Q: The target is a Flavobacteriaceae sensor of ECF-type sigma factor, possibly a single domain of it: MNKLLYIGMLAAMLMTSAVFYGQNKPDRNKLKALKVAFFTERLSLSAKEAEVFWPLYNEYEEKKESLREREKSEIYEKLKNAESISESEAQNLLQQYLELEEQQEELDNEYFNRIAKTITARKTLMMFRAEYEFRRQLIKRYSEKQSGRRN

The starting nanobody, numbered sequentially, is: QVQLVESGGGLVQAGGSLRLSCAASGSTFSDYAYGWYRQAPGKQRELVAVIVDPDTTRYADSVEGRSTISSDNAKNTVYLQLSSLKPEDTAVYYCNADLLSSLFSDDDDEYWGQGTQVTVSS

Modelled complex:
């Protein structure tokens, strides 16, 4: 009788713990949801606009991050590790850098034109401002939270 | 659990430079905002600089133009470059990490390092 009750309470505690561990990824989803709410309000996106906009925007962000990582690994890491690279190596790295800069510009041009077709050019320009303002909101929130802790 | 370890402090002459490092471990580096703070003897701890991503930083007025905060995701490390150092920059410098998603809630998901001493002699 006591063993059944103990086993039941132990199982309930284990189930509770598993639920908490299974939610470790919600922090990323939570931050993404906050950005979605912020952009939707700032751009005055309709539900239909948001439905088409967010897949395009997220695809752009993923590709932009991939190009940043390539620039870091192919250019900056090589410079960091080779204080006396030859002129030939430097010329090759310079050309690779210029090619990556061109690819970033082409990516921006493609996606900003595609986004403008879905939400208008005006809202696409407002998107650039919303992105800057969201990052400023993060810093503002950080500062406010720290001030509240240090009183 | 995030763990933060500061290094790079020491004794430096006025007008000199230092680079402080904060090595982070224990979770995903890019999910956090990072801040550098300093506390001089008998004073309140004050913000020096904050970074939320490579393009988004803020500096205290007292170090504006003399400091650079940066990060290296491959090394899970945040840096604070201090230049044109003055005796009034003498303090213990602390690294702070705060979960980005928690900045919109009352949750307490922040972490602190142990600090590194910077001493600027005249």
């Amino acid at each position: 009788m006591n063993k059944l009750l103990y086993i039941g309470m132990l199982a309930a505690m284990l189930m509770t713990s598993a639920v908490f561990y299974g939610q470790n990824k919600p922090d990323r989803n939570k931050l993404k949801a906050l950005k979605v709410a912020f952009f939707t309000e700032r751009l005055s996106l309709s539900a239909k606009e948001a439905e088409v906009f967010w897949p395009l925007y997220n695809e752009y962000e993923e590709k932009k991050e991939s190009l940043r990582e390539r620039e870091k690994s192919e250019i900056y890491e090589k410079l960091k590790n080779a204080e006396s690279i030859s002129e030939s190596e430097a010329q090759n790295l310079l050309q690779q850098y210029l090619e990556l800069e061109e690819q970033q510009e082409e990516l921006d041009n493609e996606y900003f034109n595609r986004i403008a077709k879905t939400i208008t050019a005006r809202k696409t320009l407002m998107m650039f401002r919303a992105e800057y303002e969201f990052r400023r909101q993060l810093i503002k929130r950080y500062s406010e939270k720290q001030s509240g802790r240090r009183n | 659990q995030v763990q933060l370890v500061e290094s790079g402090g020491g004794l430096v002459q006025a007008g000199g430079s230092l680079r402080l490092s904060c090595a982070a471990s224990g979770s995903t580096f890019s999910d956090y905002a990072y801040g550098w703070y300093r506390q001089a003897p008998g004073k309140q701890r004050e913000l020096v600089a904050v970074i939320v991503d490579p393009d988004t930083t803020r500096y205290a007025d007292s170090v504006e133009g003399r400091s650079t905060i940066s990060s290296d995701n491959a090394k899970n490390t945040v840096y604070l470059q201090l230049s044109s150092l003055k005796p009034e920059d003498t303090a213990v410098y602390y690294c702070n990490a705060d979960l980005l998603s928690s900045l919109f809630s009352d949750d307490d998901d922040e972490y602190w390092g142990q600090g590194t001493q910077v001493t600027v002699s005249s």

A: All structures and binding changes here are predictions, not measurements.

Q: What does p.Asp31Tyr+p.Val50Leu+p.Val52Pro do to the strength of the complex?

A: It weakens it greatly in the prediction. Binder Asp31 in CDR1 only grazes target Arg28, while in CDR2 Val50 rests on target Ile139 and Tyr142, and Val52 on Leu138 and Ile139. The mutant cannot be placed reliably. Proline may distort CDR2, but no substitution can be singled out.

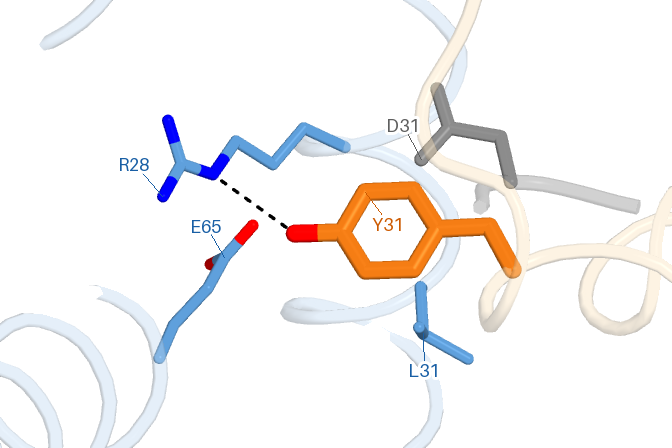
p.Asp31Tyr near target Arg28, Leu31 and Glu65, with the old side chain gray, the new orange and the target blue. In every panel, a dashed line is a polar contact in that particular model; the discussion ignores those that don't recur across predictions.

Q: Does p.Leu103Met improve binding?

A: No, predicted binding is neither better nor worse. In CDR3, methionine keeps leucine's contacts with target Leu138, Arg141 and Tyr142, reaches Lys145 and adds a backbone hydrogen bond to Arg141, while polar contacts lapse elsewhere. Either hydrophobic side chain seems to fit.

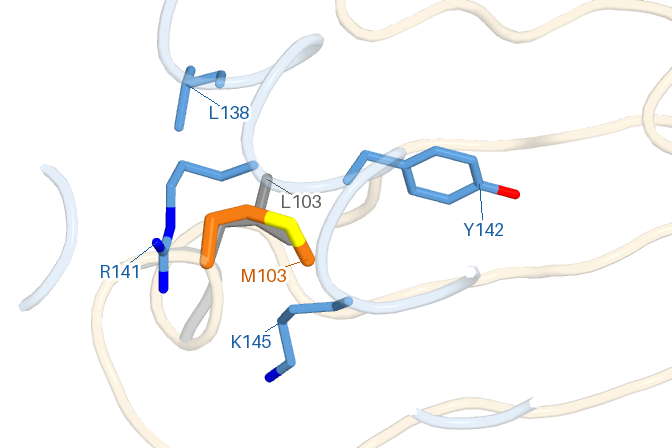
p.Leu103Met with target Leu138, Arg141, Tyr142 and Lys145.

Q: Does p.Ser101Arg hold the target more tightly?

A: Seemingly not; its modelled grip loosens sharply. Serine in CDR3 lies against target Lys30 and Leu31, whereas arginine leaves no dependable pose. A long, positive side chain may be crowded there or repelled by Lys30.

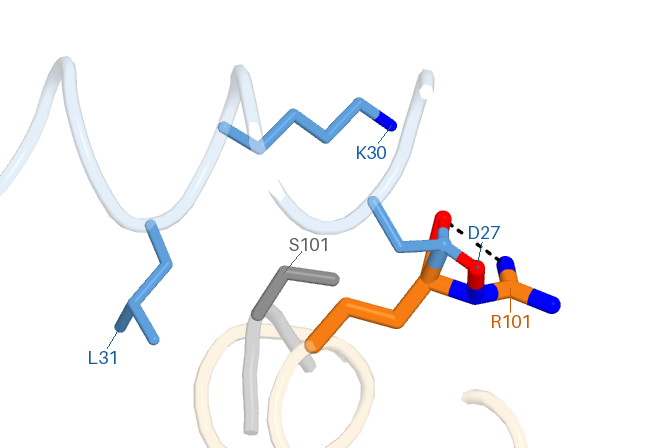
p.Ser101Arg with target Asp27, Lys30 and Leu31.

Q: Evaluate the effect of p.Ala33Ile+p.Leu99Val on affinity.

A: There is no discernible effect on predicted affinity. In CDR1, Ile33 adds target Ile139 to alanine's contact with Tyr142, but in CDR3 the shorter Val99 nearly loses target Asp27. Salt bridges to target Arg68 and Lys72 also disappear, so gains and losses may cancel.

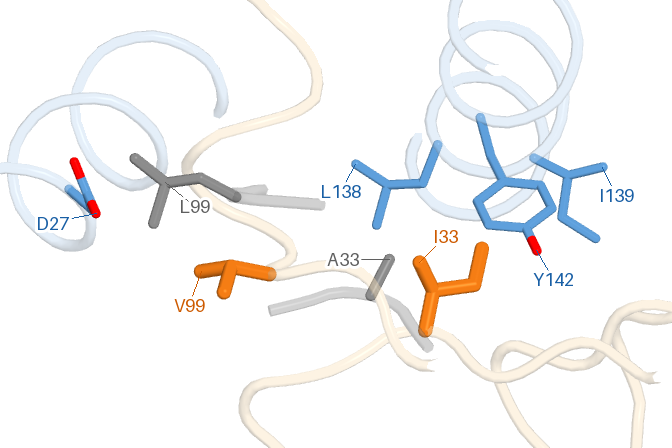
p.Ala33Ile+p.Leu99Val with target Asp27, Ile139 and Tyr142.

Q: Does p.Ser101Lys give the target a stronger partner than the parent?

A: No, a far weaker one is predicted. Serine's fit against target Lys30 and Leu31 again gives way to an uncertain pose, reinforcing the suspicion that long, positive side chains are unwelcome.

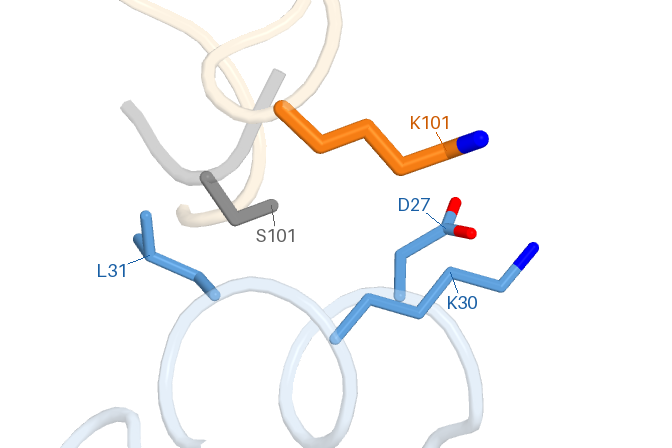
p.Ser101Lys with target Asp27, Lys30 and Leu31.

Q: Summarise the binding consequence of p.Asn96Arg+p.Ser101Gly.

A: Predicted binding is enhanced, and this mutant becomes the parent. At the base of CDR3, Asn96 hydrogen-bonds to target Tyr142 and Gln146; the longer arginine lies against both and bonds to Tyr142's backbone. Gly101 trades serine's contacts for a backbone hydrogen bond to target Asp27, perhaps helped by its flexibility. Either substitution could be responsible.

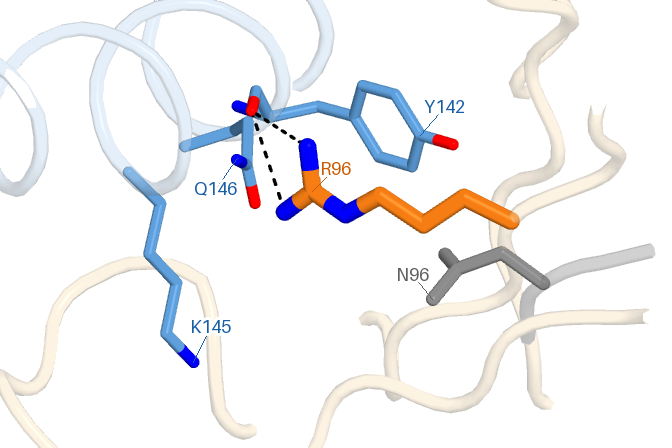
p.Asn96Arg with target Tyr142, Lys145 and Gln146.

Q: What does p.Thr56Val do to the complex?

A: The model says it strengthens it, so valine is carried forward. Threonine in CDR2 touches target Arg135 and Ile139; valine also reaches Tyr132 and Arg136. Replacing a hydroxyl with a methyl probably suits this patch of ring, aliphatic side chain and arginine stems. Binder Ser27 and Asp31 also gain hydrogen bonds to target Asn24.

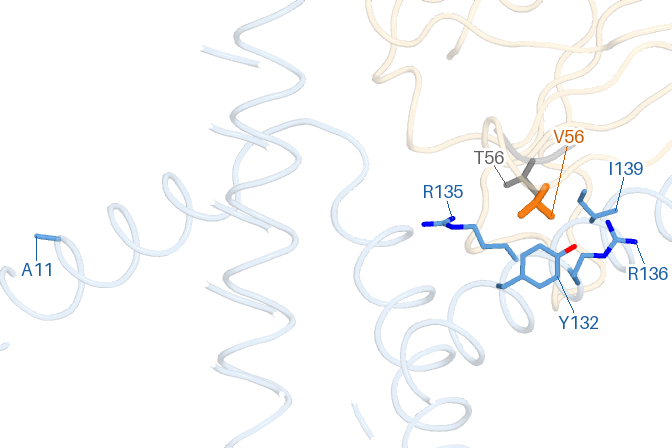
p.Thr56Val with target Tyr132, Arg135, Arg136 and Ile139.

Q: Is p.Tyr32Glu+p.Asp53Glu+p.Leu99Ile an improvement?

A: No, a predicted regression. Binder Tyr32 brushes target Asn24, while glutamate finds no lasting partner. In CDR2, Glu53 replaces a salt bridge to target Arg135 with a backbone hydrogen bond. Ile99 keeps target Asp27 but loses Asn24, as do binder Ser27 and Asp31, which may contribute.

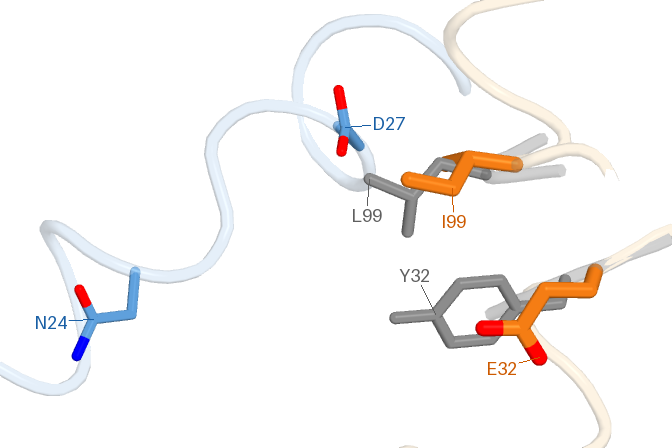
p.Leu99Ile+p.Tyr32Glu with target Asn24 and Asp27.

Q: Does p.Phe29Leu+p.Phe104Met hold on more tightly?

A: Seemingly not; its computed grip loosens. Neither residue at binder position 29 steadily contacts the target, and Met104 keeps phenylalanine's neighbours, target Leu34, Gln137, Leu138 and Arg141. These contacts don't explain the drop, though CDR1 loses some hold on target Asn24 and Arg28, possibly because Phe29 supports that loop.

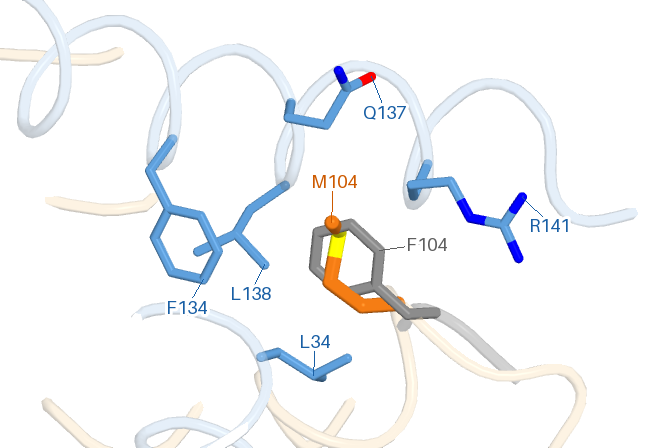
p.Phe104Met with target Leu34, Gln137, Leu138 and Arg141, the old binder laid onto the new pose.

Q: Evaluate the effect of p.Arg58Ser+p.Arg96Asn on affinity.

A: Predicted affinity decreases steeply. In CDR2, Ser58 still touches target Ile139. Asn96 regains its hydrogen bonds to target Tyr142 and Gln146 but gives up arginine's packing and backbone bonds, and binder Asp98 loses its salt bridge to target Lys145. At least one of these arginines appears important.

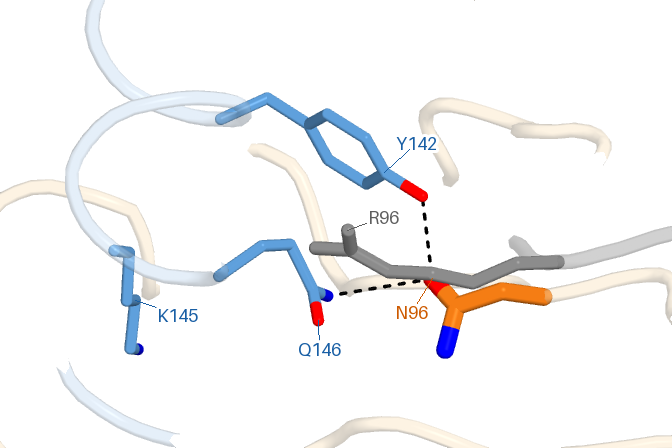
p.Arg96Asn with target Tyr142, Lys145 and Gln146.

Q: Does p.Ser102Thr+p.Phe104Trp make a stronger partner?

A: No, a much weaker one in the prediction. Binder Ser102 hydrogen-bonds to target Asp27 and Lys145; threonine keeps only Lys145. Trp104 meets the same residues as phenylalanine, and several contacts with target Asn24 vanish. Added bulk at either position may displace CDR3.

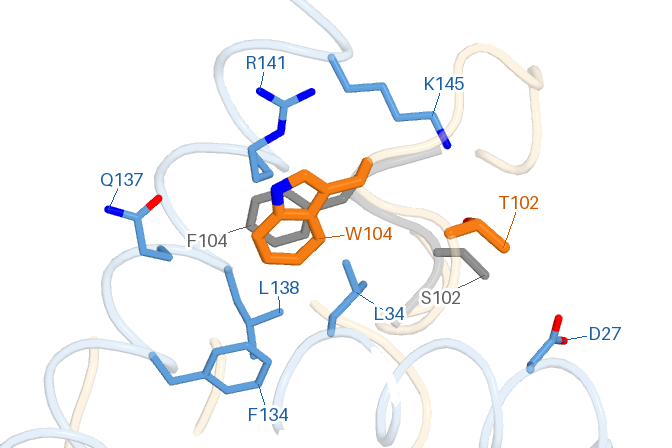
p.Phe104Trp+p.Ser102Thr with target Asp27, Leu34, Leu138, Arg141 and Lys145.

Q: Summarise the consequence of p.Leu99Pro+p.Leu100Lys+p.Gly101Glu.

A: Modelled binding is reduced. Pro99 leaves target Asn24 and Asp27 for Pro26. Lys100 keeps target Leu31 and adds Leu138, putting a charge beside hydrophobic residues. Glu101 spreads across target Pro26, Asp27, Lys30 and Leu31, but the backbone bonds from binder positions 101 and 102 to Asp27 go. Broader contact apparently fails to compensate.

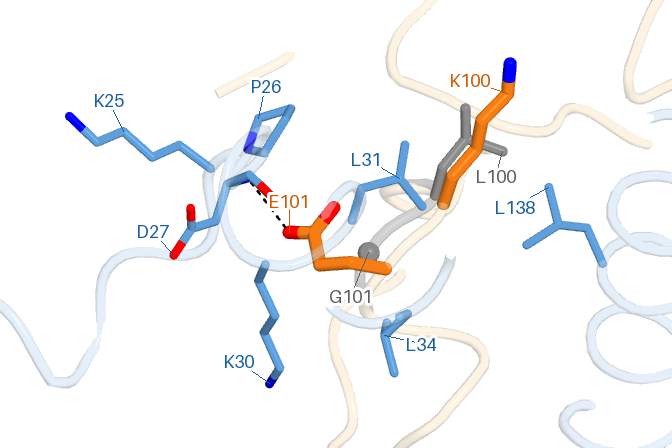
p.Gly101Glu+p.Leu100Lys with target Pro26, Asp27, Lys30, Leu31 and Leu138.

Q: What does p.Tyr32Asp+p.Leu99Tyr+p.Phe104Tyr do to the complex?

A: It is predicted to weaken it severely. Asp32 loses tyrosine's faint contact with target Asn24. Tyr99 also leaves Asn24, bonding to the target backbone at Asp27 and Arg28. Tyr104 keeps target Leu34 and Arg141 but loses Gln137 and Leu138; its hydroxyl may fit this largely nonpolar site poorly.

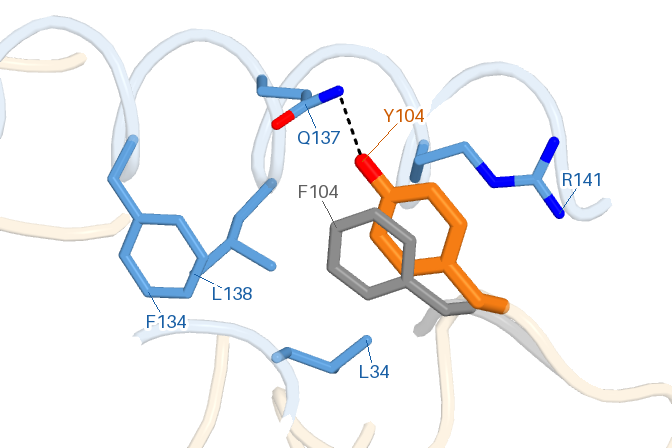
p.Phe104Tyr with target Leu34, Gln137, Leu138 and Arg141.

Q: Is p.Val50Ala+p.Asp53Glu+p.Asp98Leu an improvement?

A: Yes, a predicted improvement, and it becomes the parent. The smaller Ala50 still touches target Ile139 and Tyr142. Glu53 moves the salt bridge from target Arg135 to Arg68, and binder Pro54 and Asp55 settle against target Arg135 and Tyr132. In CDR3, Leu98 keeps target Tyr142 and replaces a salt bridge to Lys145 with packing, plausibly along the lysine's hydrocarbon stem. No substitution earns the credit alone, and Glu53 also occurs in a losing mutant.

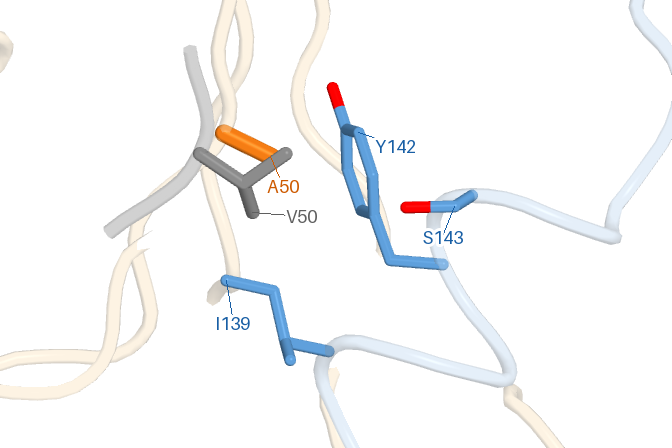
p.Val50Ala with target Ile139, Tyr142 and Ser143.

Q: Does p.Asp31Leu+p.Leu99Met+p.Leu100Phe hold on more tightly?

A: Seemingly not; its predicted grip is far looser. Leu31 in the binder touches target Asp27 and Arg28 but cannot make aspartate's hydrogen bond to Asn24 or salt bridge to Arg28. Met99 keeps target Asp27 but loses Asn24, and Phe100 swings from target Leu31 to Leu138, Arg141 and Tyr142. Backbone bonds to Asp27 also break, suggesting this polar edge has come loose.

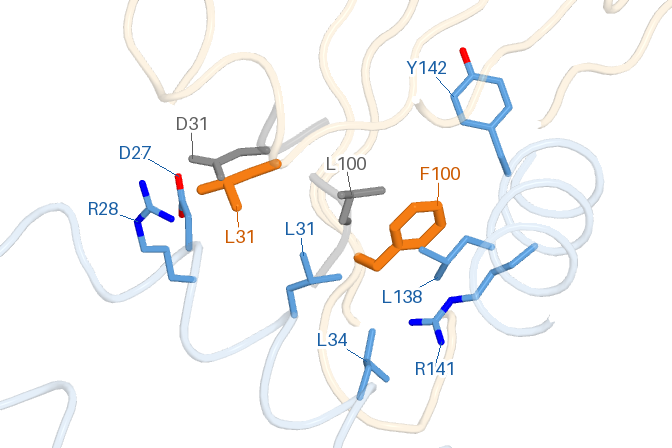
p.Asp31Leu+p.Leu100Phe with target Asp27, Arg28, Leu31, Leu138 and Tyr142.

Q: Evaluate the effect of p.Val52Tyr+p.Arg58Leu+p.Leu103Ile on affinity.

A: Computed affinity decreases greatly. Val52 nestles among target Arg135, Leu138 and Ile139, whereas tyrosine keeps only Leu138. Leu58 scarcely reaches target Ile139 and Ser143, where arginine rests. Ile103 preserves leucine's contacts, so the CDR2 substitutions are likelier culprits, though unproven. CDR1 also loses hydrogen bonds to target Asn24 and Arg28.

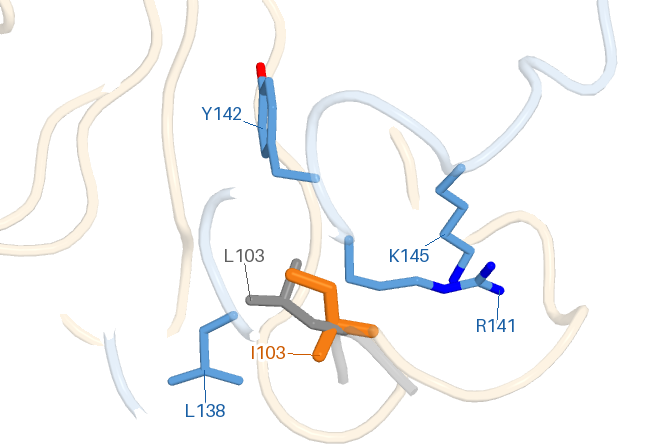
p.Leu103Ile with target Leu138, Arg141, Tyr142 and Lys145.

Q: Which design is best overall?

A: The one carrying p.Val50Ala+p.Asp53Glu+p.Thr56Val+p.Asn96Arg+p.Asp98Leu+p.Ser101Gly, which has a confidently modelled interface and is predicted to bind far better than the start.

Its sequence is: QVQLVESGGGLVQAGGSLRLSCAASGSTFSDYAYGWYRQAPGKQRELVAAIVEPDVTRYADSVEGRSTISSDNAKNTVYLQLSSLKPEDTAVYYCRALLLGSLFSDDDDEYWGQGTQVTVSS

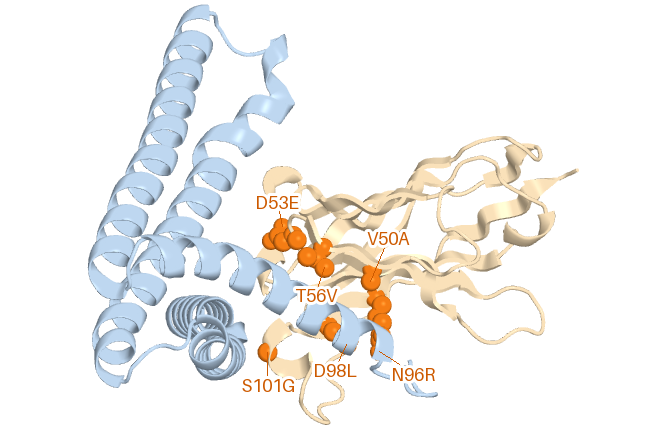
The final complex, with the target pale blue, the binder pale orange and side chains differing from the start as orange spheres.

Q: What does this target want from a binder?

A: The predictions favor compact, nonpolar packing along the target helix from Tyr132 to Tyr142: binder Ala50, Val52 and Val56 around Ile139, leucine or methionine at 103, and Phe104 between Leu34 and Leu138. Val56 is the only gain isolated on its own. Binder Arg96 and Leu98 cover target Tyr142, and Arg58 lies across Ile139 and Ser143.

At the edges they favor polar partners: binder Asp31 for target Asn24 and Arg28, Glu53 for Arg68, and small Gly101 and Ser102 for Asp27, with Leu99 and Leu100 packed alongside. The clearest thing to avoid is arginine or lysine at binder position 101. On less certain evidence from combined substitutions, the predictions also discourage replacing Asp31, Val52, Arg58 or Phe104, or loosening CDR1's hydrogen bonds to target Asn24.